The starting design was a helical minibinder of 65 residues, modelled with its first two helices lying against a DUF7674 domain-containing protein from Actinokineospora.

Starting design: MSEDYKAWLEYKRLLFKAAKAVGMSEELQELGKEIRVLMREATPKEQIEIIIDAIPKMKEILSKI

Target: MIEHAWLREISIDIGYVPSYMTEELPVPQAGEAAQHFIEVFDTLDRVAARKAFRLVEDAVRDGNEEEKNAAATGFLEAILHAWDEGFDLESIWPYVGPESREYCVAWNRFTGVFTPEWMCAVGQEPG

Predicted starting complex, target first:
Amino acid sequence: MIEHAWLREISIDIGYVPSYMTEELPVPQAGEAAQHFIEVFDTLDRVAARKAFRLVEDAVRDGNEEEKNAAATGFLEAILHAWDEGFDLESIWPYVGPESREYCVAWNRFTGVFTPEWMCAVGQEPG
Amino acid sequence: MSEDYKAWLEYKRLLFKAAKAVGMSEELQELGKEIRVLMREATPKEQIEIIIDAIPKMKEILSKI
Repeated sequence: MIEHAWLREISIDIGYVPSYMTEELPVPQAGEAAQHFIEVFDTLDRVAARKAFRLVEDAVRDGNEEEKNAAATGFLEAILHAWDEGFDLESIWPYVGPESREYCVAWNRFTGVFTPEWMCAVGQEPG
Repeated sequence: MSEDYKAWLEYKRLLFKAAKAVGMSEELQELGKEIRVLMREATPKEQIEIIIDAIPKMKEILSKI
């Protein structure tokens, strides 16, 4: 069972089914869902991909503390990990909302990963 | 819920706070870089040990901000 409505809706759109290991654990589920998003990305409808990031953005912006945490450290962190391993995040960056973008940049700074210009908001410097 | 998972969940909650605060602390940035390096080569057991060690460090740094 997926407790968070934003994640449940994403899971339906992309065909994610939680593993037994993440049963009732929203943060691991969000990470698994992102991994599944990466796995199916080449065949995923662009409307579904855009919607997934809209739902993540809503959770980061408006979710309760647990929802914000799962969206950020679960889903977005897993996307950034996949990017570090070769996933073409730049091609879908226009789908990523402003609160989500801010978190990604902050995460790169925390982990020491270089932030490319295409990730930066207007007026932010690469680094 | 296992003790390892409780530690992992606590770590993720602290990570969210740390990422939001990283611009205010060079210590957080250095800790985050260290954690990333350690995690890339770590076995699942080693990951839990890295996390358990990191939790009090993150709490201490965050308490100063």

On helix 1, binder Tyr5 rested on target Leu25 and Pro28, while binder Lys12 formed a salt bridge with target Glu77. Binder Leu15, Phe16, Ala18, Ala19 and Val22 covered a largely nonpolar patch around target Tyr103, Trp107 and Phe110. On helix 2, binder Lys33 shared a backbone hydrogen bond with target Phe110, and binder Arg36 paired with target Asp84. All structures here, and every gain, loss or unchanged result, were computed rather than measured.

Changing binder tyrosine 5 to methionine made predicted binding much stronger. Methionine kept the contacts with target Leu25 and Pro28 and added Glu23. Nearby, binder Met1 reached target Leu25, and binder Ser2 hydrogen-bonded to target Glu23. Removing the bulky ring probably let the binder's N-terminus settle against this loop. This mutant became the parent sequence, the base for further substitutions.

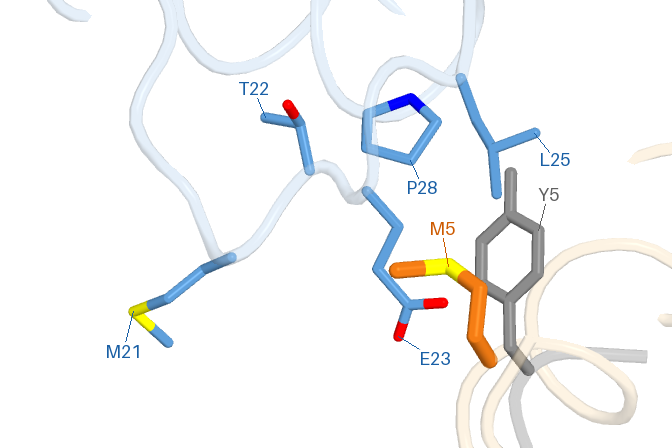
Tyrosine 5 to methionine beside target Glu23, Leu25 and Pro28, with the old side chain in gray, the new one in orange and target residues in blue. These views use one predicted model apiece and draw its polar contacts as dashes; the text follows the consensus of the predictions, so the two can differ.

With binder valine 22 changed to glutamate, predicted binding was weaker. Valine had lain against target Arg109 and Phe110, whereas glutamate found no lasting partner, despite the arginine's opposite charge. Binder Met24 picked up target Phe110, but binder Phe16 lost target Tyr103. Nonpolar contact seemed to suit this site better than charge, and valine stayed.

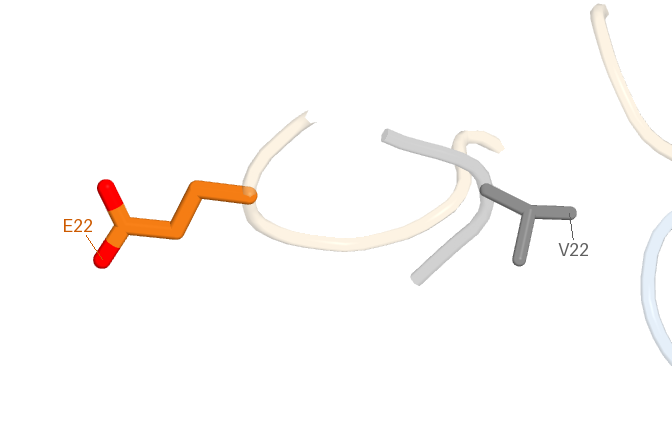
Valine 22 to glutamate, with the old binder overlaid on the new pose and no target residue near enough to draw.

A mutant combining binder valine 22 to arginine with glutamine 29 to glutamate had much weaker predicted binding and was dropped. It could not be placed reliably on the target, so its contacts were unknown. Losing valine's fit against target Arg109 and Phe110 may have contributed, though the two substitutions were not separated.

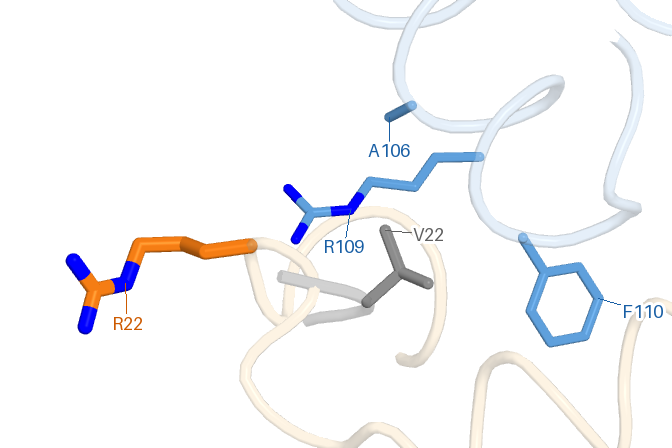
Valine 22 to arginine, overlaid on the earlier design's pose beside target Ala106, Arg109 and Phe110.

Substituting binder methionine 5 to valine and leucine 15 to asparagine left predicted binding about the same. Valine only grazed target Glu23 and Leu25. Asparagine kept target Trp107 but gave up Phe110, which binder Met58 now touched. Neither position appeared to require a large hydrophobic side chain, and the parent sequence was retained.

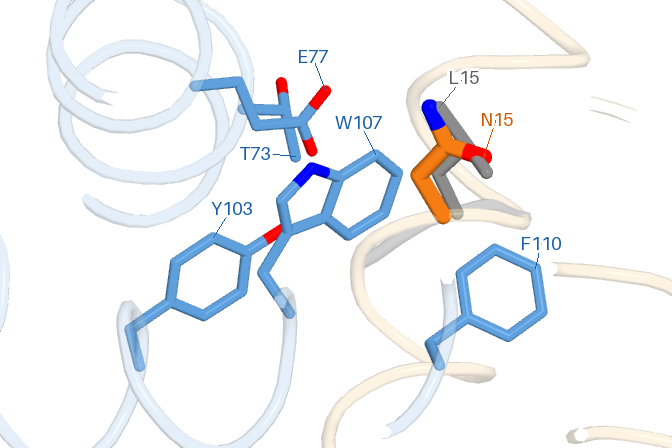
Leucine 15 to asparagine among target Glu77, Trp107 and Phe110.

Predicted binding became much weaker with binder methionine 1 to lysine and arginine 36 to proline, so neither was kept. Lysine lost target Leu25, and the hydrogen bonds from binder Ser2 to target Glu23 disappeared. Proline touched target Thr111 but lost Val113 and the Asp84 salt bridge. Lacking a backbone amide hydrogen, it may also have disturbed helix 2. Either site could have caused the decline.

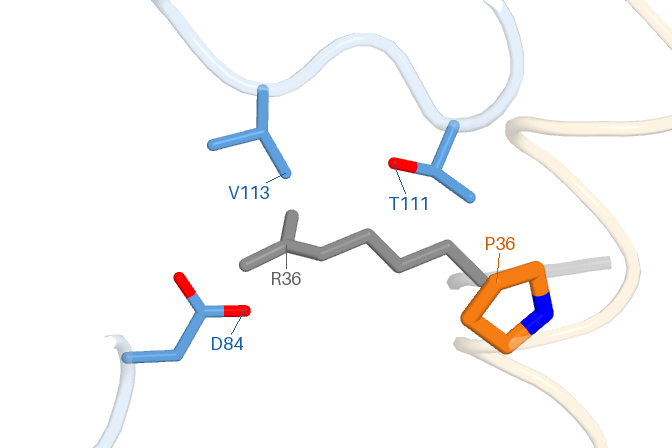
Arginine 36 to proline near target Asp84, Thr111 and Val113.

Binder leucine 9 to tryptophan, together with lysine 12 to glutamate, gave much weaker predicted binding and was discarded. The binder shifted, and tryptophan met target Glu66 where leucine had covered Leu25 and Val27. Glutamate kept target Val27 but lost the Glu77 salt bridge and the hydrogen bond to the Thr73 backbone. Charge reversal and added bulk were both plausible causes.

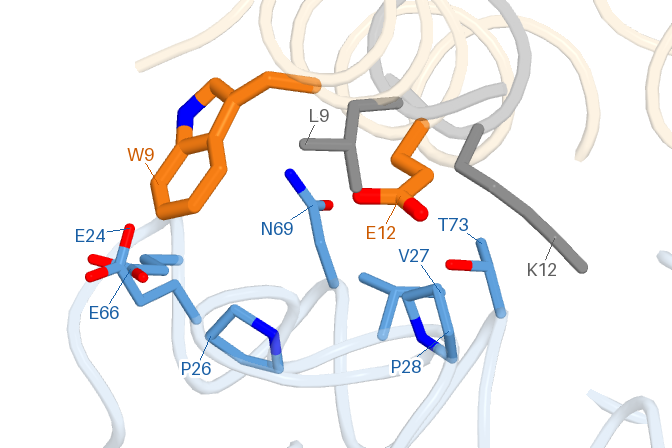
Leucine 9 to tryptophan and lysine 12 to glutamate, with target Val27, Glu66, Asn69 and Thr73.

For binder leucine 15 to glutamate plus arginine 36 to histidine, predicted binding was stronger. Glutamate kept target Trp107, lost Phe110 and sat near the similarly charged Glu77. Histidine held target Thr111 and Val113 without arginine's salt bridge to Asp84. These contacts did not explain the gain, and neither substitution could be credited alone. Both entered the parent sequence.

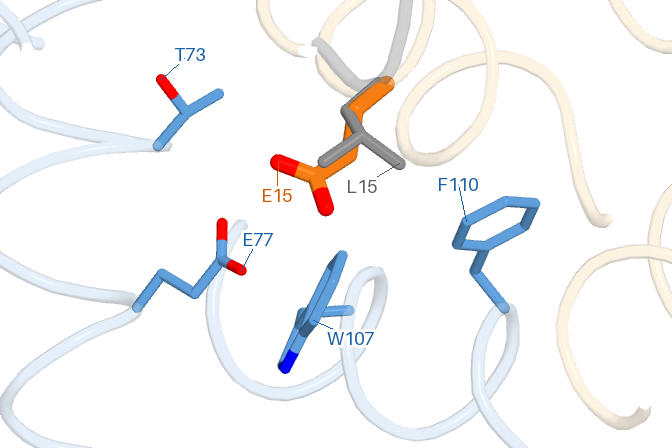
Leucine 15 to glutamate beside target Thr73, Glu77, Trp107 and Phe110.

Changing binder leucine 28 to methionine and glutamine 29 to phenylalanine made predicted binding much weaker. Methionine lay on target Phe110 as leucine had, and phenylalanine, like glutamine, merely brushed target Arg109 and Phe110. With contacts so similar, the cause was unclear. The parent sequence stood.

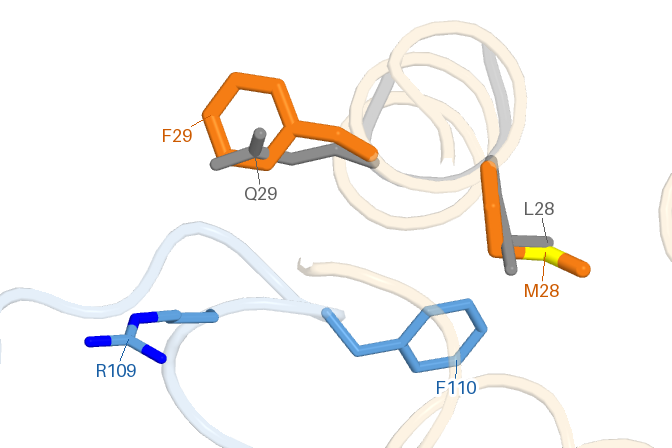
Leucine 28 to methionine and glutamine 29 to phenylalanine near target Arg109 and Phe110.

The mutant carrying binder alanine 19 to glycine and arginine 40 to lysine showed weaker predicted binding and was set aside. Lysine preserved the salt bridge to target Asp84. Alanine had touched target Tyr103 and Ala106, while glycine scarcely reached the latter. The missing methyl group and glycine's low helix propensity offered the likelier explanation, though this was not tested alone.

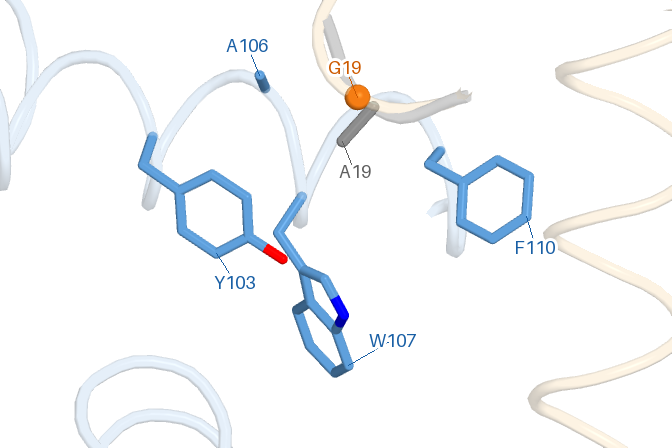
Alanine 19 to glycine facing target Tyr103, Ala106, Trp107 and Phe110.

Predicted binding was essentially unchanged by binder glutamate 41 to glutamine. Neither side chain made lasting contact with the target, which probably explained why the charge mattered little. Glutamate remained.

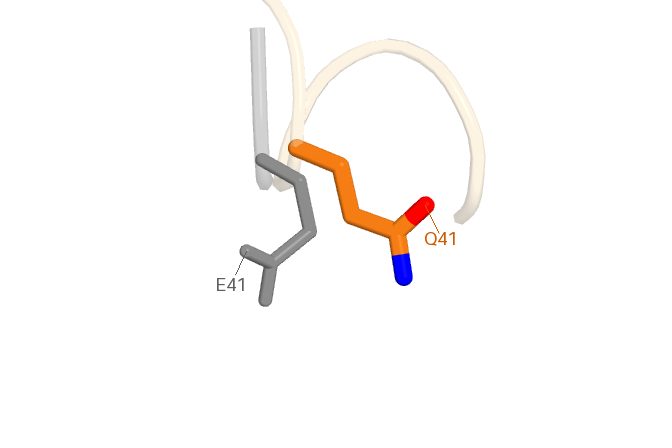
Glutamate 41 to glutamine, with no target residue close enough to show.

Substituting binder phenylalanine 16 to leucine and alanine 19 to isoleucine produced stronger predicted binding. Leucine kept target Asn69 and Thr73 while releasing Lys68, Ala72 and Tyr103. Isoleucine held target Tyr103 and Ala106 and extended to Trp107 and Phe110. Binder His36 also gained a hydrogen bond to target Asp84 and contact with Trp107. Moving bulk one turn along the helix may have filled the aromatic patch better, and the pair joined the parent sequence.

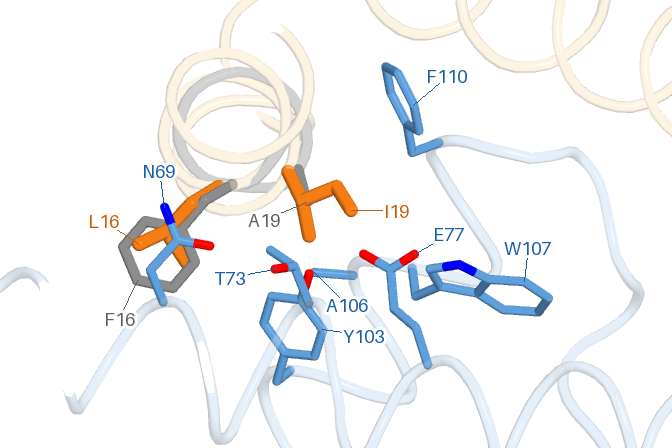
Phenylalanine 16 to leucine and alanine 19 to isoleucine, with target Asn69, Thr73, Tyr103, Trp107 and Phe110.

Binder methionine 5 to glutamine with lysine 33 to arginine made little difference to predicted binding, and neither was adopted. Glutamine retained target Glu23 and Leu25 but lost Pro28. Arginine reproduced lysine's contacts with target Thr111 and Gly112 and its hydrogen bond to Phe110, as might be expected of a bond between backbones.

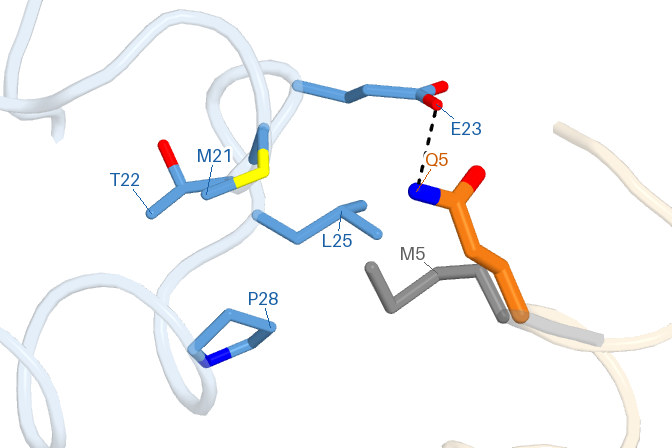
Methionine 5 to glutamine beside target Glu23, Leu25 and Pro28.

Much weaker predicted binding followed the substitution of binder leucine 28 to glycine. Both residues made only marginal contact with target Phe110, but binder Ala18 lost that ring and binder Val22 lost target Ala106 and Arg109. A new salt bridge from binder Lys20 to target Glu102 did not compensate. Leucine, which stayed, may have braced the binder's helices from within.

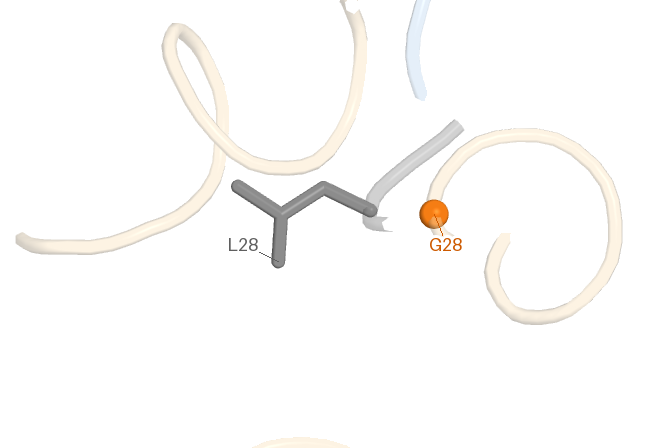
Leucine 28 to glycine, with no target residue within drawing distance.

When binder glycine 32 was changed to asparagine, predicted binding was much weaker. Asparagine pressed on target Phe110, which glycine had only skimmed, but the hydrogen bonds from binder Lys33 to target Phe110 and from binder His36 to target Asp84 vanished. The added side chain probably held helix 2 away from the surface. Glycine was kept.

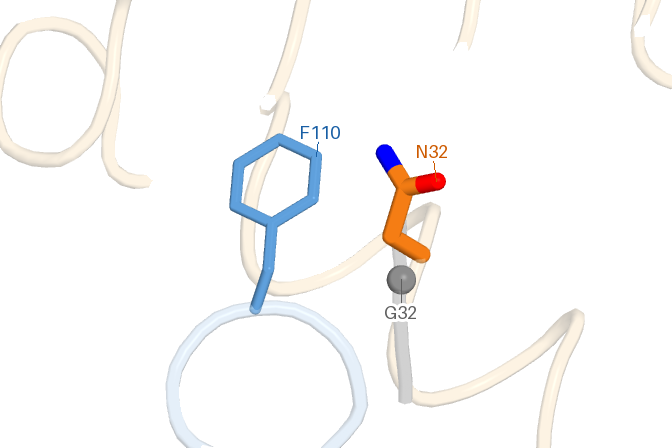
Glycine 32 to asparagine next to target Phe110.

Combining binder leucine 28 to phenylalanine with histidine 36 to aspartate gave much weaker predicted binding, and the mutant was rejected. No dependable model of the complex emerged. Histidine had bonded to target Asp84 and touched Trp107, Thr111 and Val113. Aspartate might have been repelled by that acidic partner, or phenylalanine might have crowded the binder's fold.

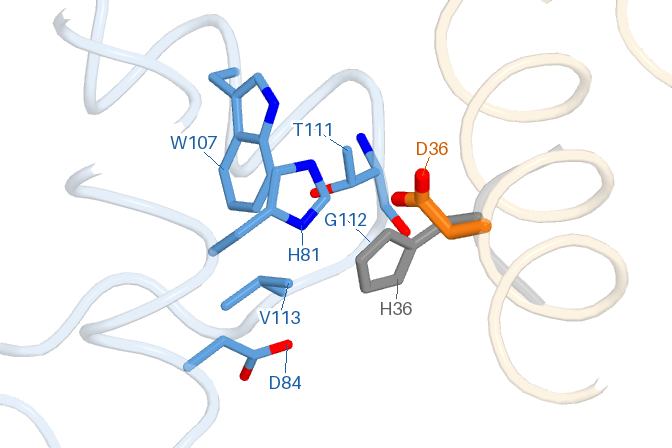
Histidine 36 to aspartate, overlaid on the earlier design's pose near target Asp84, Trp107, Thr111 and Val113.

Changing binder isoleucine 35 to methionine left predicted binding about level. Isoleucine's faint contact with target Phe110 disappeared, as did that of binder Ala18 with the same ring, while binder Arg13 gained a salt bridge to target Glu66. The position seemed peripheral, and the parent sequence was unchanged.

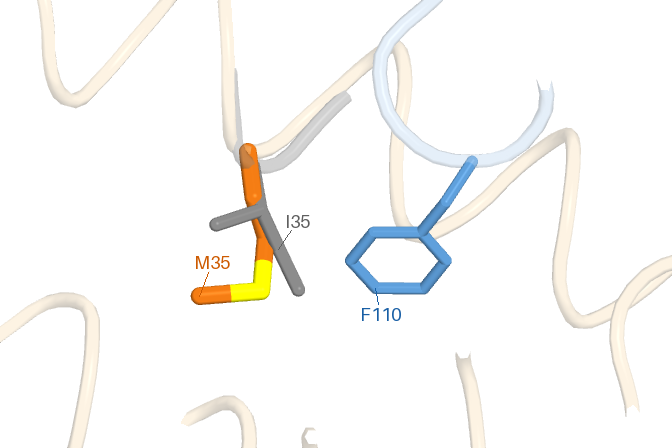
Isoleucine 35 to methionine near target Phe110.

With binder lysine 20 to leucine and leucine 28 to glutamate, predicted binding was weaker, and neither was carried forward. Position 20 traded a glancing contact with target Lys68 for one with Tyr103. Glutamate met target Phe110, and binder Met24 reached target Arg109 and Phe110, but binder Val22 lost target Ala106 and Arg109. This fitted a supporting role for binder Leu28 without isolating it.

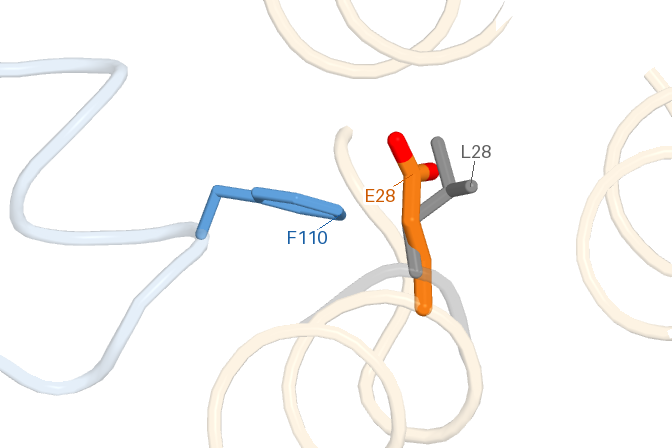
Leucine 28 to glutamate beside target Phe110.

The best design carried tyrosine 5 to methionine, leucine 15 to glutamate, phenylalanine 16 to leucine, alanine 19 to isoleucine and arginine 36 to histidine. Its predicted binding was much stronger than that of the starting design, and its interface was modelled with confidence.

Final design: MSEDMKAWLEYKRLELKAIKAVGMSEELQELGKEIHVLMREATPKEQIEIIIDAIPKMKEILSKI

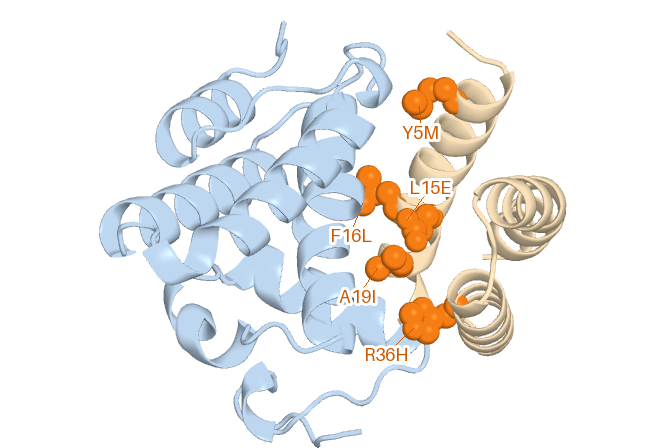
The final complex, with the target in pale blue, the binder in pale orange and side chains that differ from the start as orange spheres.

The predictions favored a binder that covered target Tyr103, Ala106, Trp107 and Phe110 with aliphatic side chains, supplied by binder Ala18, Ile19 and Val22, with Leu16 alongside. At target Glu23 and Leu25, they preferred methionine to tyrosine at binder position 5, with valine and glutamine tolerated in paired substitutions. The favored polar anchors were binder Lys12 against target Glu77 and Thr73, the binder backbone at position 33 against target Phe110, and binder His36 against target Asp84. Binder position 15 accepted polar side chains, while Gly32 and Leu28 were best left in place, apparently for close approach and internal support.

The clearest binder substitutions to avoid were glutamate at 22, glycine at 28 and asparagine at 32. With less certainty, since each came with another substitution, the predictions also disfavored tryptophan at 9, glutamate at 12, glycine at 19, arginine at 22, and proline or aspartate at 36.